The target was a SpoVG family protein from Rhizobiaceae.

Target sequence: MQITDFKTIDEPSGGHRAIAVFDLELTDECRLYGLRLLRMRDGRLLTFAPQSGYRRVASFATPLAERITRLALDQYEALTAYDRIRAA

Starting antibody Fv, with VH and VL each numbered sequentially: VH: QVQLQQSGPRLVRPSQTLSLTCAISGDSVSSSDVAWSWIRQSPSRGLEWLGRTFYKSSWYNDYAVSVKSRITVNPDTSRNQFTLQLNSVTPEDTALYYCARGEPIDLGDQRPLDYWGQGTLVTVSS VL: QSALTQPASVSGSPGQSITISCTGTSSDIGYLDFVSWYQQHPDKAPKVLLYEVDERSSGVSSRFSGSKSGNTASLTISGLQAEDQADYHCSSVGDNERSVFGGGTKLTVL

Structure prediction before any mutation:
């Protein structure tokens, strides 16, 4: 399972904030596009599945959603740490 | 203040269509921030969400699996109301019916059912 | 048969704390925080207490709190008072944007 095309963003999403958008190679035979990493208003991070209009087009069991969120957080932290080093 | 006022017949014969109306004041049925739901309550099943209608650039409906083949929820923007139609009713559809404001979910944001109508007890009996 | 499982009844004495559980499948509760709790007194419509698991609705006492672990959400009422005697319902927005309710819990204040 591998994240691809990861980009940091900073967009409001209701009362929460979207902080990344990315694609996911779920398996060698399955790829998802347009997942979002959200920072909830209480500070927790959640991954949202791709949407078409206002309907999610995929769903994840909790263990898988947590694994995807951990991978996305690792990418986010790596990119933001790199940017701080370059700006310093 | 948002208020929901229900109307409709309280006795329906088996095999007929149950029709209820929910009139909205203090908000618009086409508001993109909320959805408009029907819920029913019976001693045997408790509260049961039936379906909703909402506007997000276009009209959407979501229906509970248990009634999906028989239900329609329609907005009426000119009268600022929404309706429930439940076809082919049986005595098992006897319940206290509520309309309520709340949901849809938009990117993780939840909006609870924060305003409810007064309830309409509908009896399905011959 | 409700999609979410709640105990049929709970009881407690004034001043005590009680907890009401609400368990569903991963598709009905799952990873997202789309759980709400409603209080219903006799002959009245339900009134929202909590949403997003632990967010109190406007005017709701801090004696009401919520949590979720796995597929189980919980409502905790501390400092029980006589007016807390009511039915309590959990709900969730699951996969494919369908809402589901628990079977309800009757709380008796002794």
């Amino acid at each position: 399972m591998q994240i691809t095309d990861f980009k940091t963003i900073d967009e409001p999403s209701g009362g929460h904030r979207a902080i990344a958008v990315f694609d996911l190679e779920l398996t060698d035979e399955c790829r998802l596009y347009g997942l979002r990493l959200l920072r909830m208003r209480d500070g927790r991070l959640l991954t949202f599945a791709p949407q078409s209009g206002y309907r999610r087009v995929a769903s994840f069991a909790t263990p898988l959603a947590e694994r995807i969120t951990r991978l996305a957080l690792d990418q986010y932290e790596a990119l933001t740490a790199y940017d701080r080093i370059r700006a310093a | 203040q948002v208020q929901l006022q229900q109307s409709g017949p309280r006795l329906v014969r088996p095999s007929q269509t149950l029709s209820l109306t929910c009139a909205i004041s203090g908000d618009s049925v086409s508001s993109s921030d909320v959805a408009w739901s029907w819920i029913r309550q019976s001693p045997s099943r408790g509260l049961e969400w039936l379906g909703r209608t909402f506007y997000k650039s276009s009209w959407y409906n979501d229906y509970a699996v248990s009634v999906k083949s028989r239900i329609t929820v329609n907005p009426d923007t000119s009268r600022n109301q929404f309706t429930l139609q439940l076809n082919s009713v049986t005595p098992e559809d006897t319940a206290l019916y509520y309309c309520a404001r709340g949901e849809p979910i938009d990117l993780g944001d939840q909006r609870p059912l924060d305003y409810w109508g007064q309830g309409t007890l509908v009896t399905v009996s011959s | 048969q409700s999609a979410l499982t709640q105990p049929a009844s709970v009881s407690g004495s004034p001043g005590q704390s009680i907890t009401i559980s609400c368990t569903g499948t991963s598709s009905d509760i799952g990873y997202l925080d789309f759980v709400s709790w409603y209080q219903q007194h006799p002959d009245k419509a339900p009134k929202v207490l909590l949403y997003e698991v632990d967010e109190r609705s406007s005017g709701v006492s801090s004696r009401f709190s919520g949590s979720k672990s796995g597929n189980t959400a919980s409502l905790t009422i501390s400092g029980l008072q006589a007016e807390d005697q009511a039915d309590y319902h959990c709900s969730s927005v699951g996969d494919n944007e369908r809402s589901v309710f628990g079977g309800g819990t009757k709380l008796t204040v002794l």

All structures and binding effects here were computed predictions, and none was measured.

According to the model, VH K56S + VL N96D likely enhanced binding. VH Lys56 had rested against target Tyr54, whereas the short serine hydrogen-bonded to that residue's backbone. VL Asn96 had grazed target Arg55, and the aspartate found no steady partner. Among other shifts, VH Asp33 met target Tyr54, and the backbone hydrogen bond of VH Leu107 moved from target Ser13 to Gln51. Neither substitution could be credited alone, and the double mutant became the incumbent.

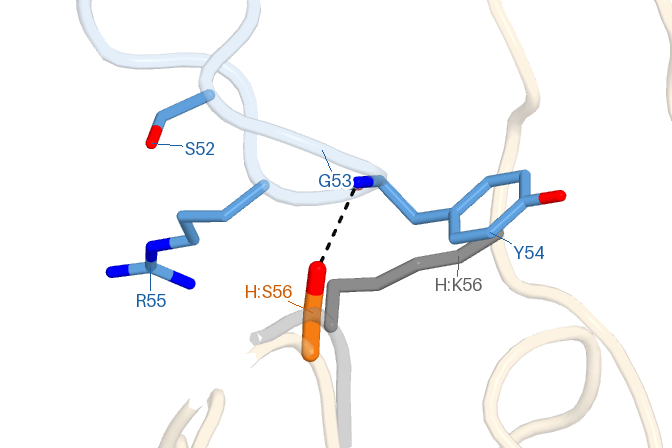
VH K56S near target Ser52 to Arg55, with the old binder laid onto the new pose, the old side chain gray, the new one orange and target residues blue. In every panel, a dashed line is a polar contact in that particular model; the discussion ignores those that don't recur across predictions.

With VL L32Y, predicted affinity rose, and this mutant became the incumbent. Both side chains lay against target Phe48, but an aromatic ring plausibly suited that partner better. Next door, VL Tyr31 traded a hydrogen bond to target Thr69 for one to the backbone of target Thr47.

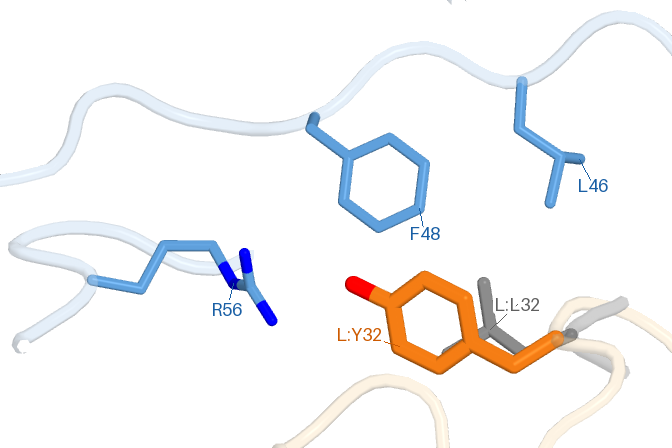
VL L32Y beside target Leu46, Phe48 and Arg56.

What VH I105T + VL Y32N did to predicted binding was reduce it sharply. VH Ile105 had contacted target Tyr54, and VL Tyr32 target Phe48. Smaller, polar side chains may have covered these rings poorly, but the mutant could not be placed reliably, and the two effects were inseparable.

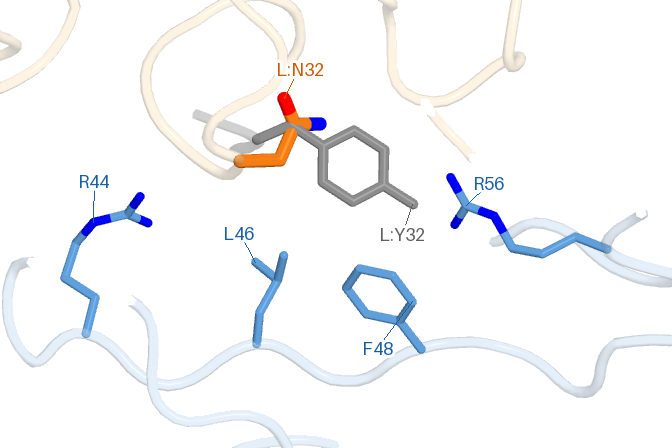
VL Y32N beside target Arg44, Leu46, Phe48 and Arg56.

Introducing VH S32F brought a steep decline in modelled binding. The serine had only brushed target Tyr54, and the mutant had no dependable binding geometry. There was perhaps too little room for a phenyl ring in this part of CDR-H1.

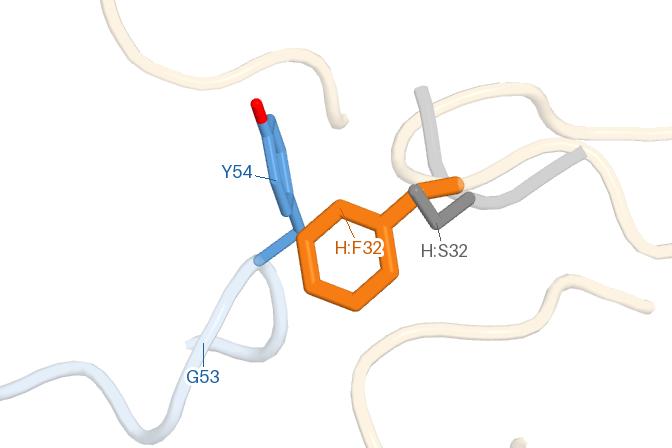
VH S32F near target Gly53 and Tyr54, laid onto the earlier design's pose.

The binder carrying VH S56D roughly matched the incumbent in predicted binding. Aspartate preserved the hydrogen bond to the backbone of target Tyr54 and also touched target Gly53. Either short polar side chain apparently served in this CDR-H2 position, and serine stayed.

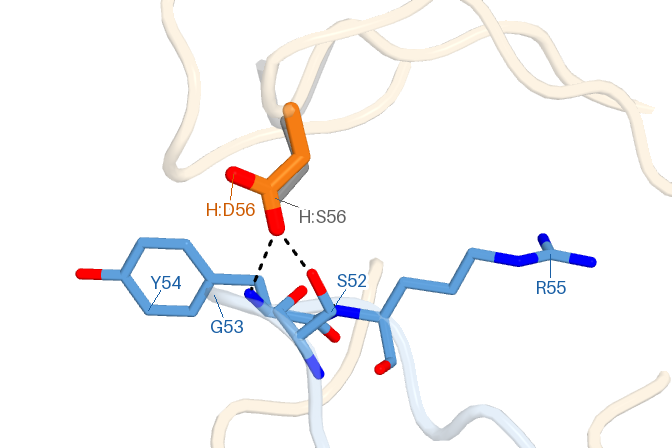
VH S56D beside target Ser52 to Arg55.

By the model's account, VH S32F + VL D54S likely diminished binding greatly. VL Asp54 had formed a salt bridge with target Arg41, which serine could not supply, and no reliable complex emerged. Because VH S32F had already been very damaging alone, the cost of losing that bridge remained unknown.

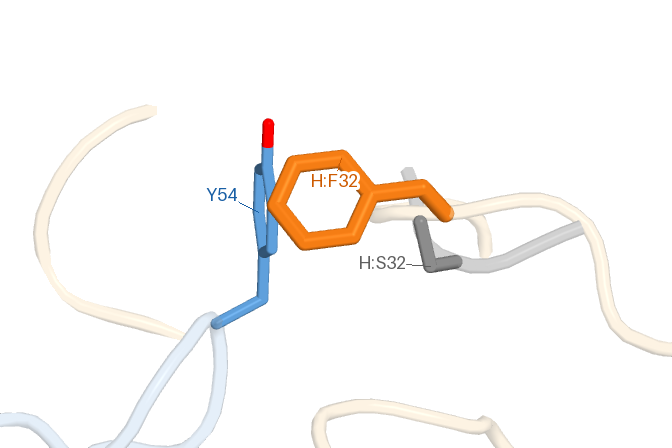
VH S32F near target Tyr54, superimposed on the earlier design's pose.

When the binder carried VH S56D + VH D109G, its expected affinity fell far below the incumbent's. VH S56D alone had been neutral, which pointed to the loss of VH Asp109. That residue only skimmed target Ser13 to His16, so contacts did not explain the drop. Glycine may have loosened CDR-H3, though the mutant's placement was too uncertain to tell.

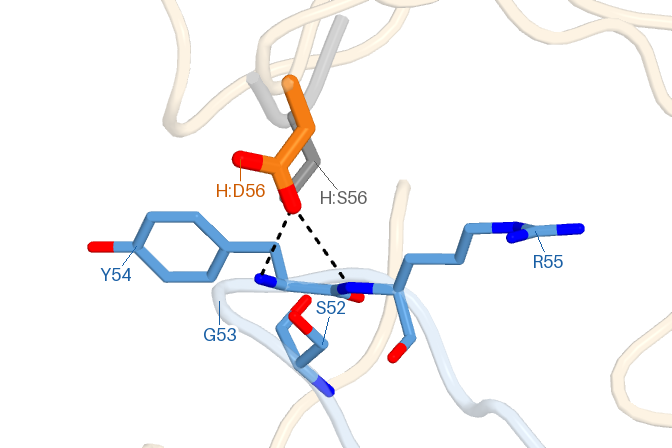
VH S56D near target Ser52, Gly53, Tyr54 and Arg55.

The computed effect of VL Y31L + VL D95S was a large reduction in binding. VL Leu31 retained the backbone hydrogen bond to target Arg44 and contact with target Thr62 and Ala65. It lost the tyrosine's packing against target Leu46 and Glu66 and its hydrogen bond to the backbone of target Thr47. VL Asp95 had touched target Ala61 and hydrogen-bonded to both backbone and side chain of target Thr62, whereas serine merely grazed target Ser59 and Phe60. Either shortening could have been responsible.

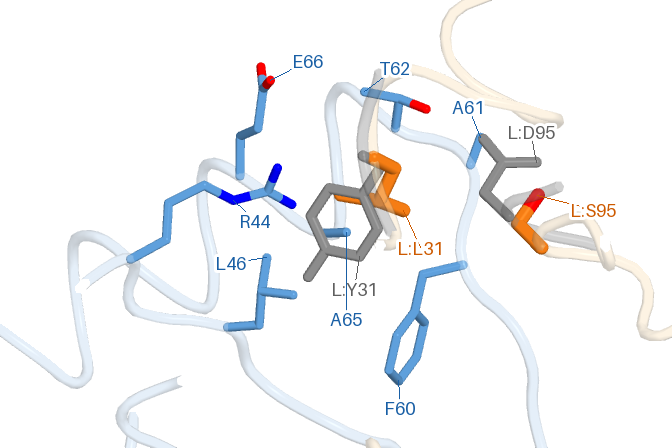
VL Y31L + VL D95S among target Arg44, Leu46, Phe60 to Thr62, Ala65 and Glu66.

Introducing VH D106G gave a severe decline in predicted binding. The aspartate had leaned on target Tyr54, and without it the model settled on no trustworthy arrangement. Lost packing or a more flexible CDR-H3 could have accounted for this.

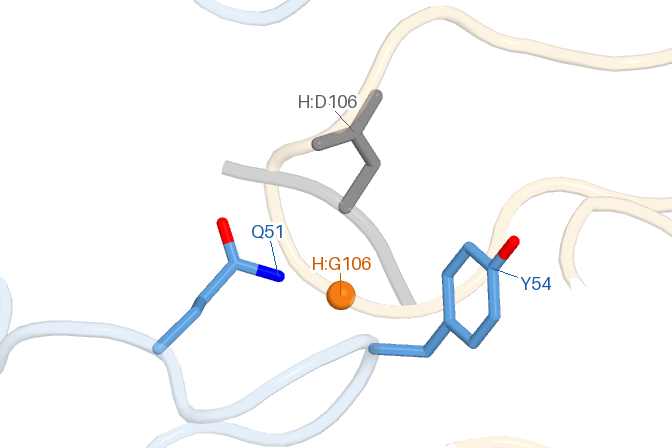
VH D106G beside target Gln51 and Tyr54.

The VH S56V mutant fell far short of the incumbent in modelled binding. Unlike serine and aspartate, valine had no side-chain group able to hydrogen-bond to the backbone of target Tyr54. This suggested that small size was insufficient without polarity, although no reliable structure confirmed it.

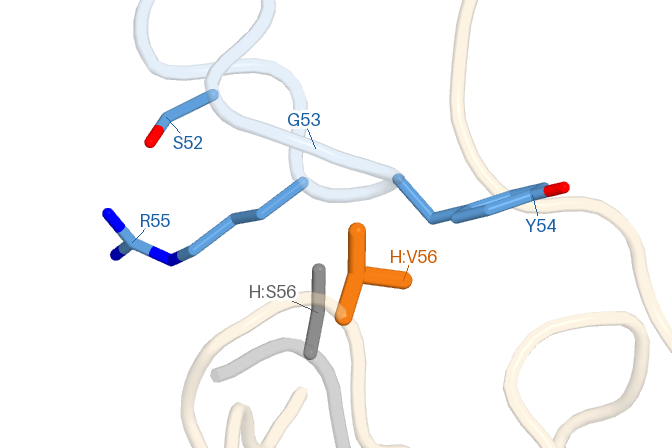
VH S56V near target Ser52 to Arg55, laid onto the earlier design's pose.

From what the model said, VL G30D likely diminished binding. Both residues made a backbone hydrogen bond to target Arg44, and the added carboxylate gained no salt bridge. The contacts left the decline unexplained, though CDR-L1 may have favored glycine's conformational freedom.

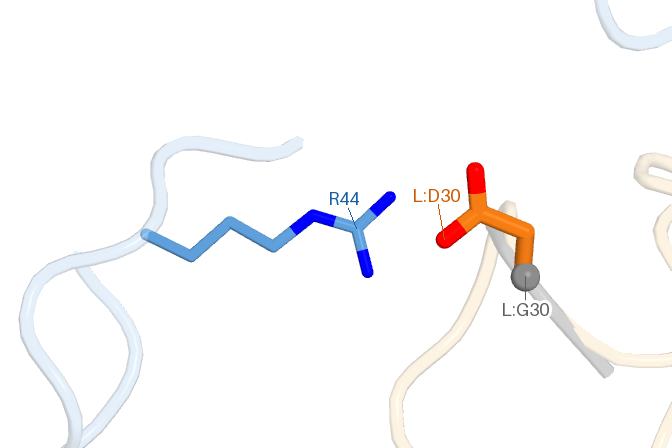
VL G30D beside target Arg44.

With VH I105G + VL E55Q in the binder, predicted affinity rose. Glycine gave up most of the isoleucine's contact with target Tyr54, while glutamine stayed against target Arg41 without the glutamate's salt bridge. These losses did not explain the gain. Possibly CDR-H3 relaxed, or removing a charge eased repulsion within the acidic CDR-L2. Both substitutions passed into the new incumbent.

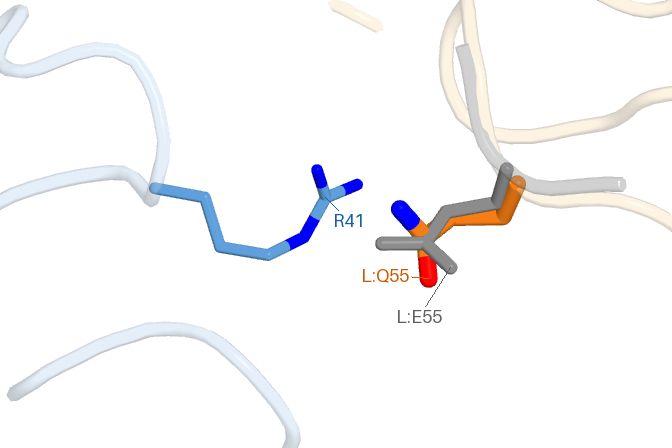
VL E55Q beside target Arg41.

What VH D109A + VL D54Q did to computed binding was cut it drastically. It removed the acid that lightly touched target Ser13 to His16 and the acid paired with target Arg41, leaving no convincing complex. Losing negative charge against this arginine-rich site was a plausible cause, but neither substitution was tested alone.

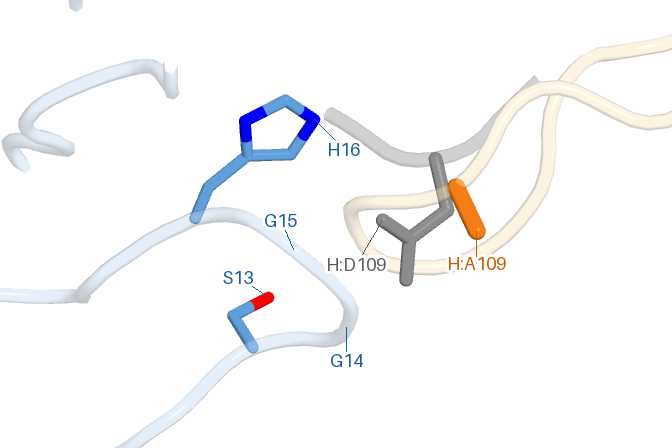
VH D109A near target Ser13 to His16, superimposed on the earlier design's pose.

Introducing VL D95E + VL E97D produced a large decline in predicted binding. VL Asp95 had hydrogen-bonded to target Thr62, and VL Glu97 had lain along target Arg56 in a salt bridge. The mutant could not be positioned with confidence. Since both charges were conserved, side-chain length in CDR-L3 seemed to matter.

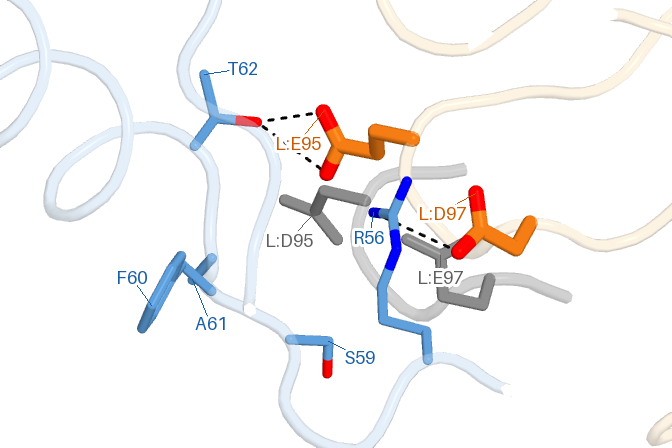
VL D95E + VL E97D beside target Arg56 and Ser59 to Thr62.

The binder with VL D95E alone greatly underperformed the incumbent in modelled binding. Glutamate retained the packing against target Ala61 and the hydrogen bonds to target Thr62, so the contacts offered no explanation. Its extra methylene may have imposed strain. This substitution could have accounted for the preceding result, leaving the effect of VL E97D unresolved.

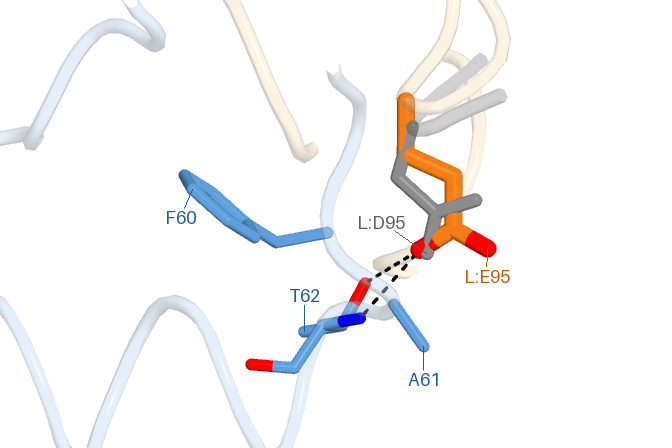
VL D95E beside target Phe60, Ala61 and Thr62.

The model indicated that VH S56K + VL G30A likely weakened binding severely. VH Ser56 had been hydrogen-bonding to the backbone of target Ser52 and Tyr54, whereas lysine only rested against target Gly53 and Tyr54. Among other rearrangements, VH Asp106 and Leu107 lost their hydrogen bonds to target Gln51. VL residue 30 scarcely reached target Arg44 in either form. Lysine was the more obvious suspect, but alanine could not be cleared.

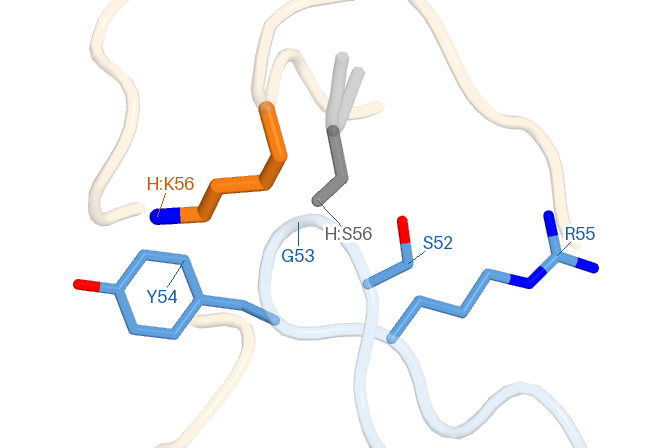
VH S56K beside target Ser52 to Arg55.

When the binder carried VH L107F + VL Y32L, its expected affinity fell steeply. VH Phe107 kept the leucine's packing against target Arg36, Phe48 and Gln51 and reached target Leu38, but lost the backbone hydrogen bond to target Arg56. VL Leu32 still touched target Phe48, while VL Asp54 lost its salt bridge to target Arg41. Leucine had already ranked below tyrosine at VL position 32, so the phenylalanine's share was uncertain.

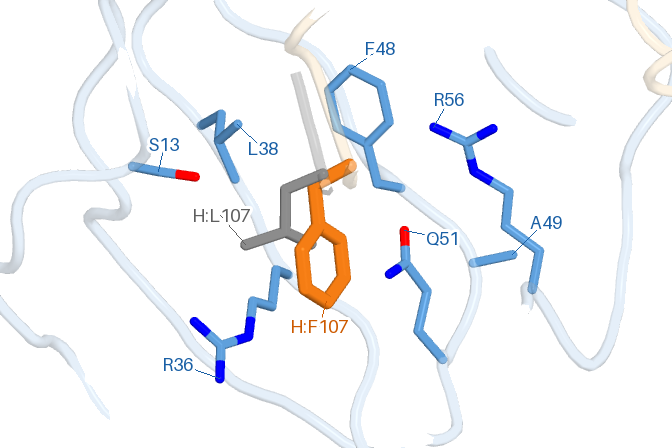
VH L107F among target Ser13, Arg36, Leu38, Phe48, Ala49, Gln51 and Arg56.

The best design overall carried VH K56S + VH I105G + VL L32Y + VL E55Q + VL N96D. It was predicted to bind far better than the start, with moderate confidence in its modelled interface.

Its sequence: VH: QVQLQQSGPRLVRPSQTLSLTCAISGDSVSSSDVAWSWIRQSPSRGLEWLGRTFYSSSWYNDYAVSVKSRITVNPDTSRNQFTLQLNSVTPEDTALYYCARGEPGDLGDQRPLDYWGQGTLVTVSS VL: QSALTQPASVSGSPGQSITISCTGTSSDIGYYDFVSWYQQHPDKAPKVLLYEVDQRSSGVSSRFSGSKSGNTASLTISGLQAEDQADYHCSSVGDDERSVFGGGTKLTVL

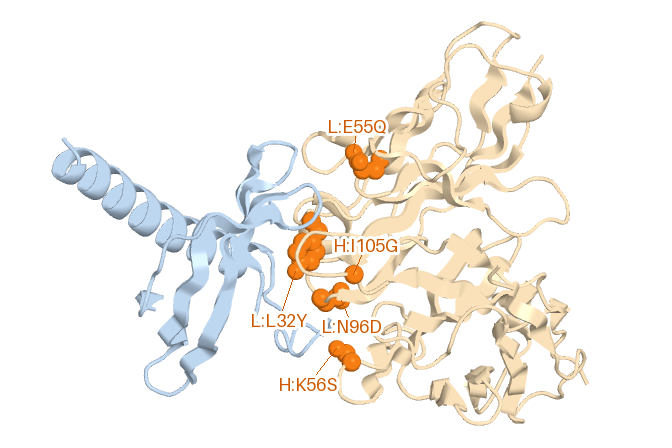
The whole final complex, with the target pale blue, the binder pale orange and side chains differing from the start as orange spheres.

For this target, the predictions favored a short, hydrogen-bonding serine or aspartate at VH position 56, facing the target loop around Tyr54, with VH Asp106 against that tyrosine. They favored VL Tyr32 on target Phe48 and VL Asp95 at target Thr62. The best design also retained VH Leu107 against target Phe48 and VL Tyr31 across target Leu46, Thr62 and Ala65, although these were varied only in double mutants. Acids met the target's arginines: VL Asp33 at Arg44, VL Glu52 and Asp54 at Arg41, and VL Glu97 at Arg56.

The predictions argued against phenylalanine at VH position 32, valine and probably lysine at VH position 56, glycine at VH position 106, and probably any removal of VH Asp109. Negative charge was not enough in itself, since aspartate at VL position 30 and the longer glutamate at VL position 95 both lowered predicted binding.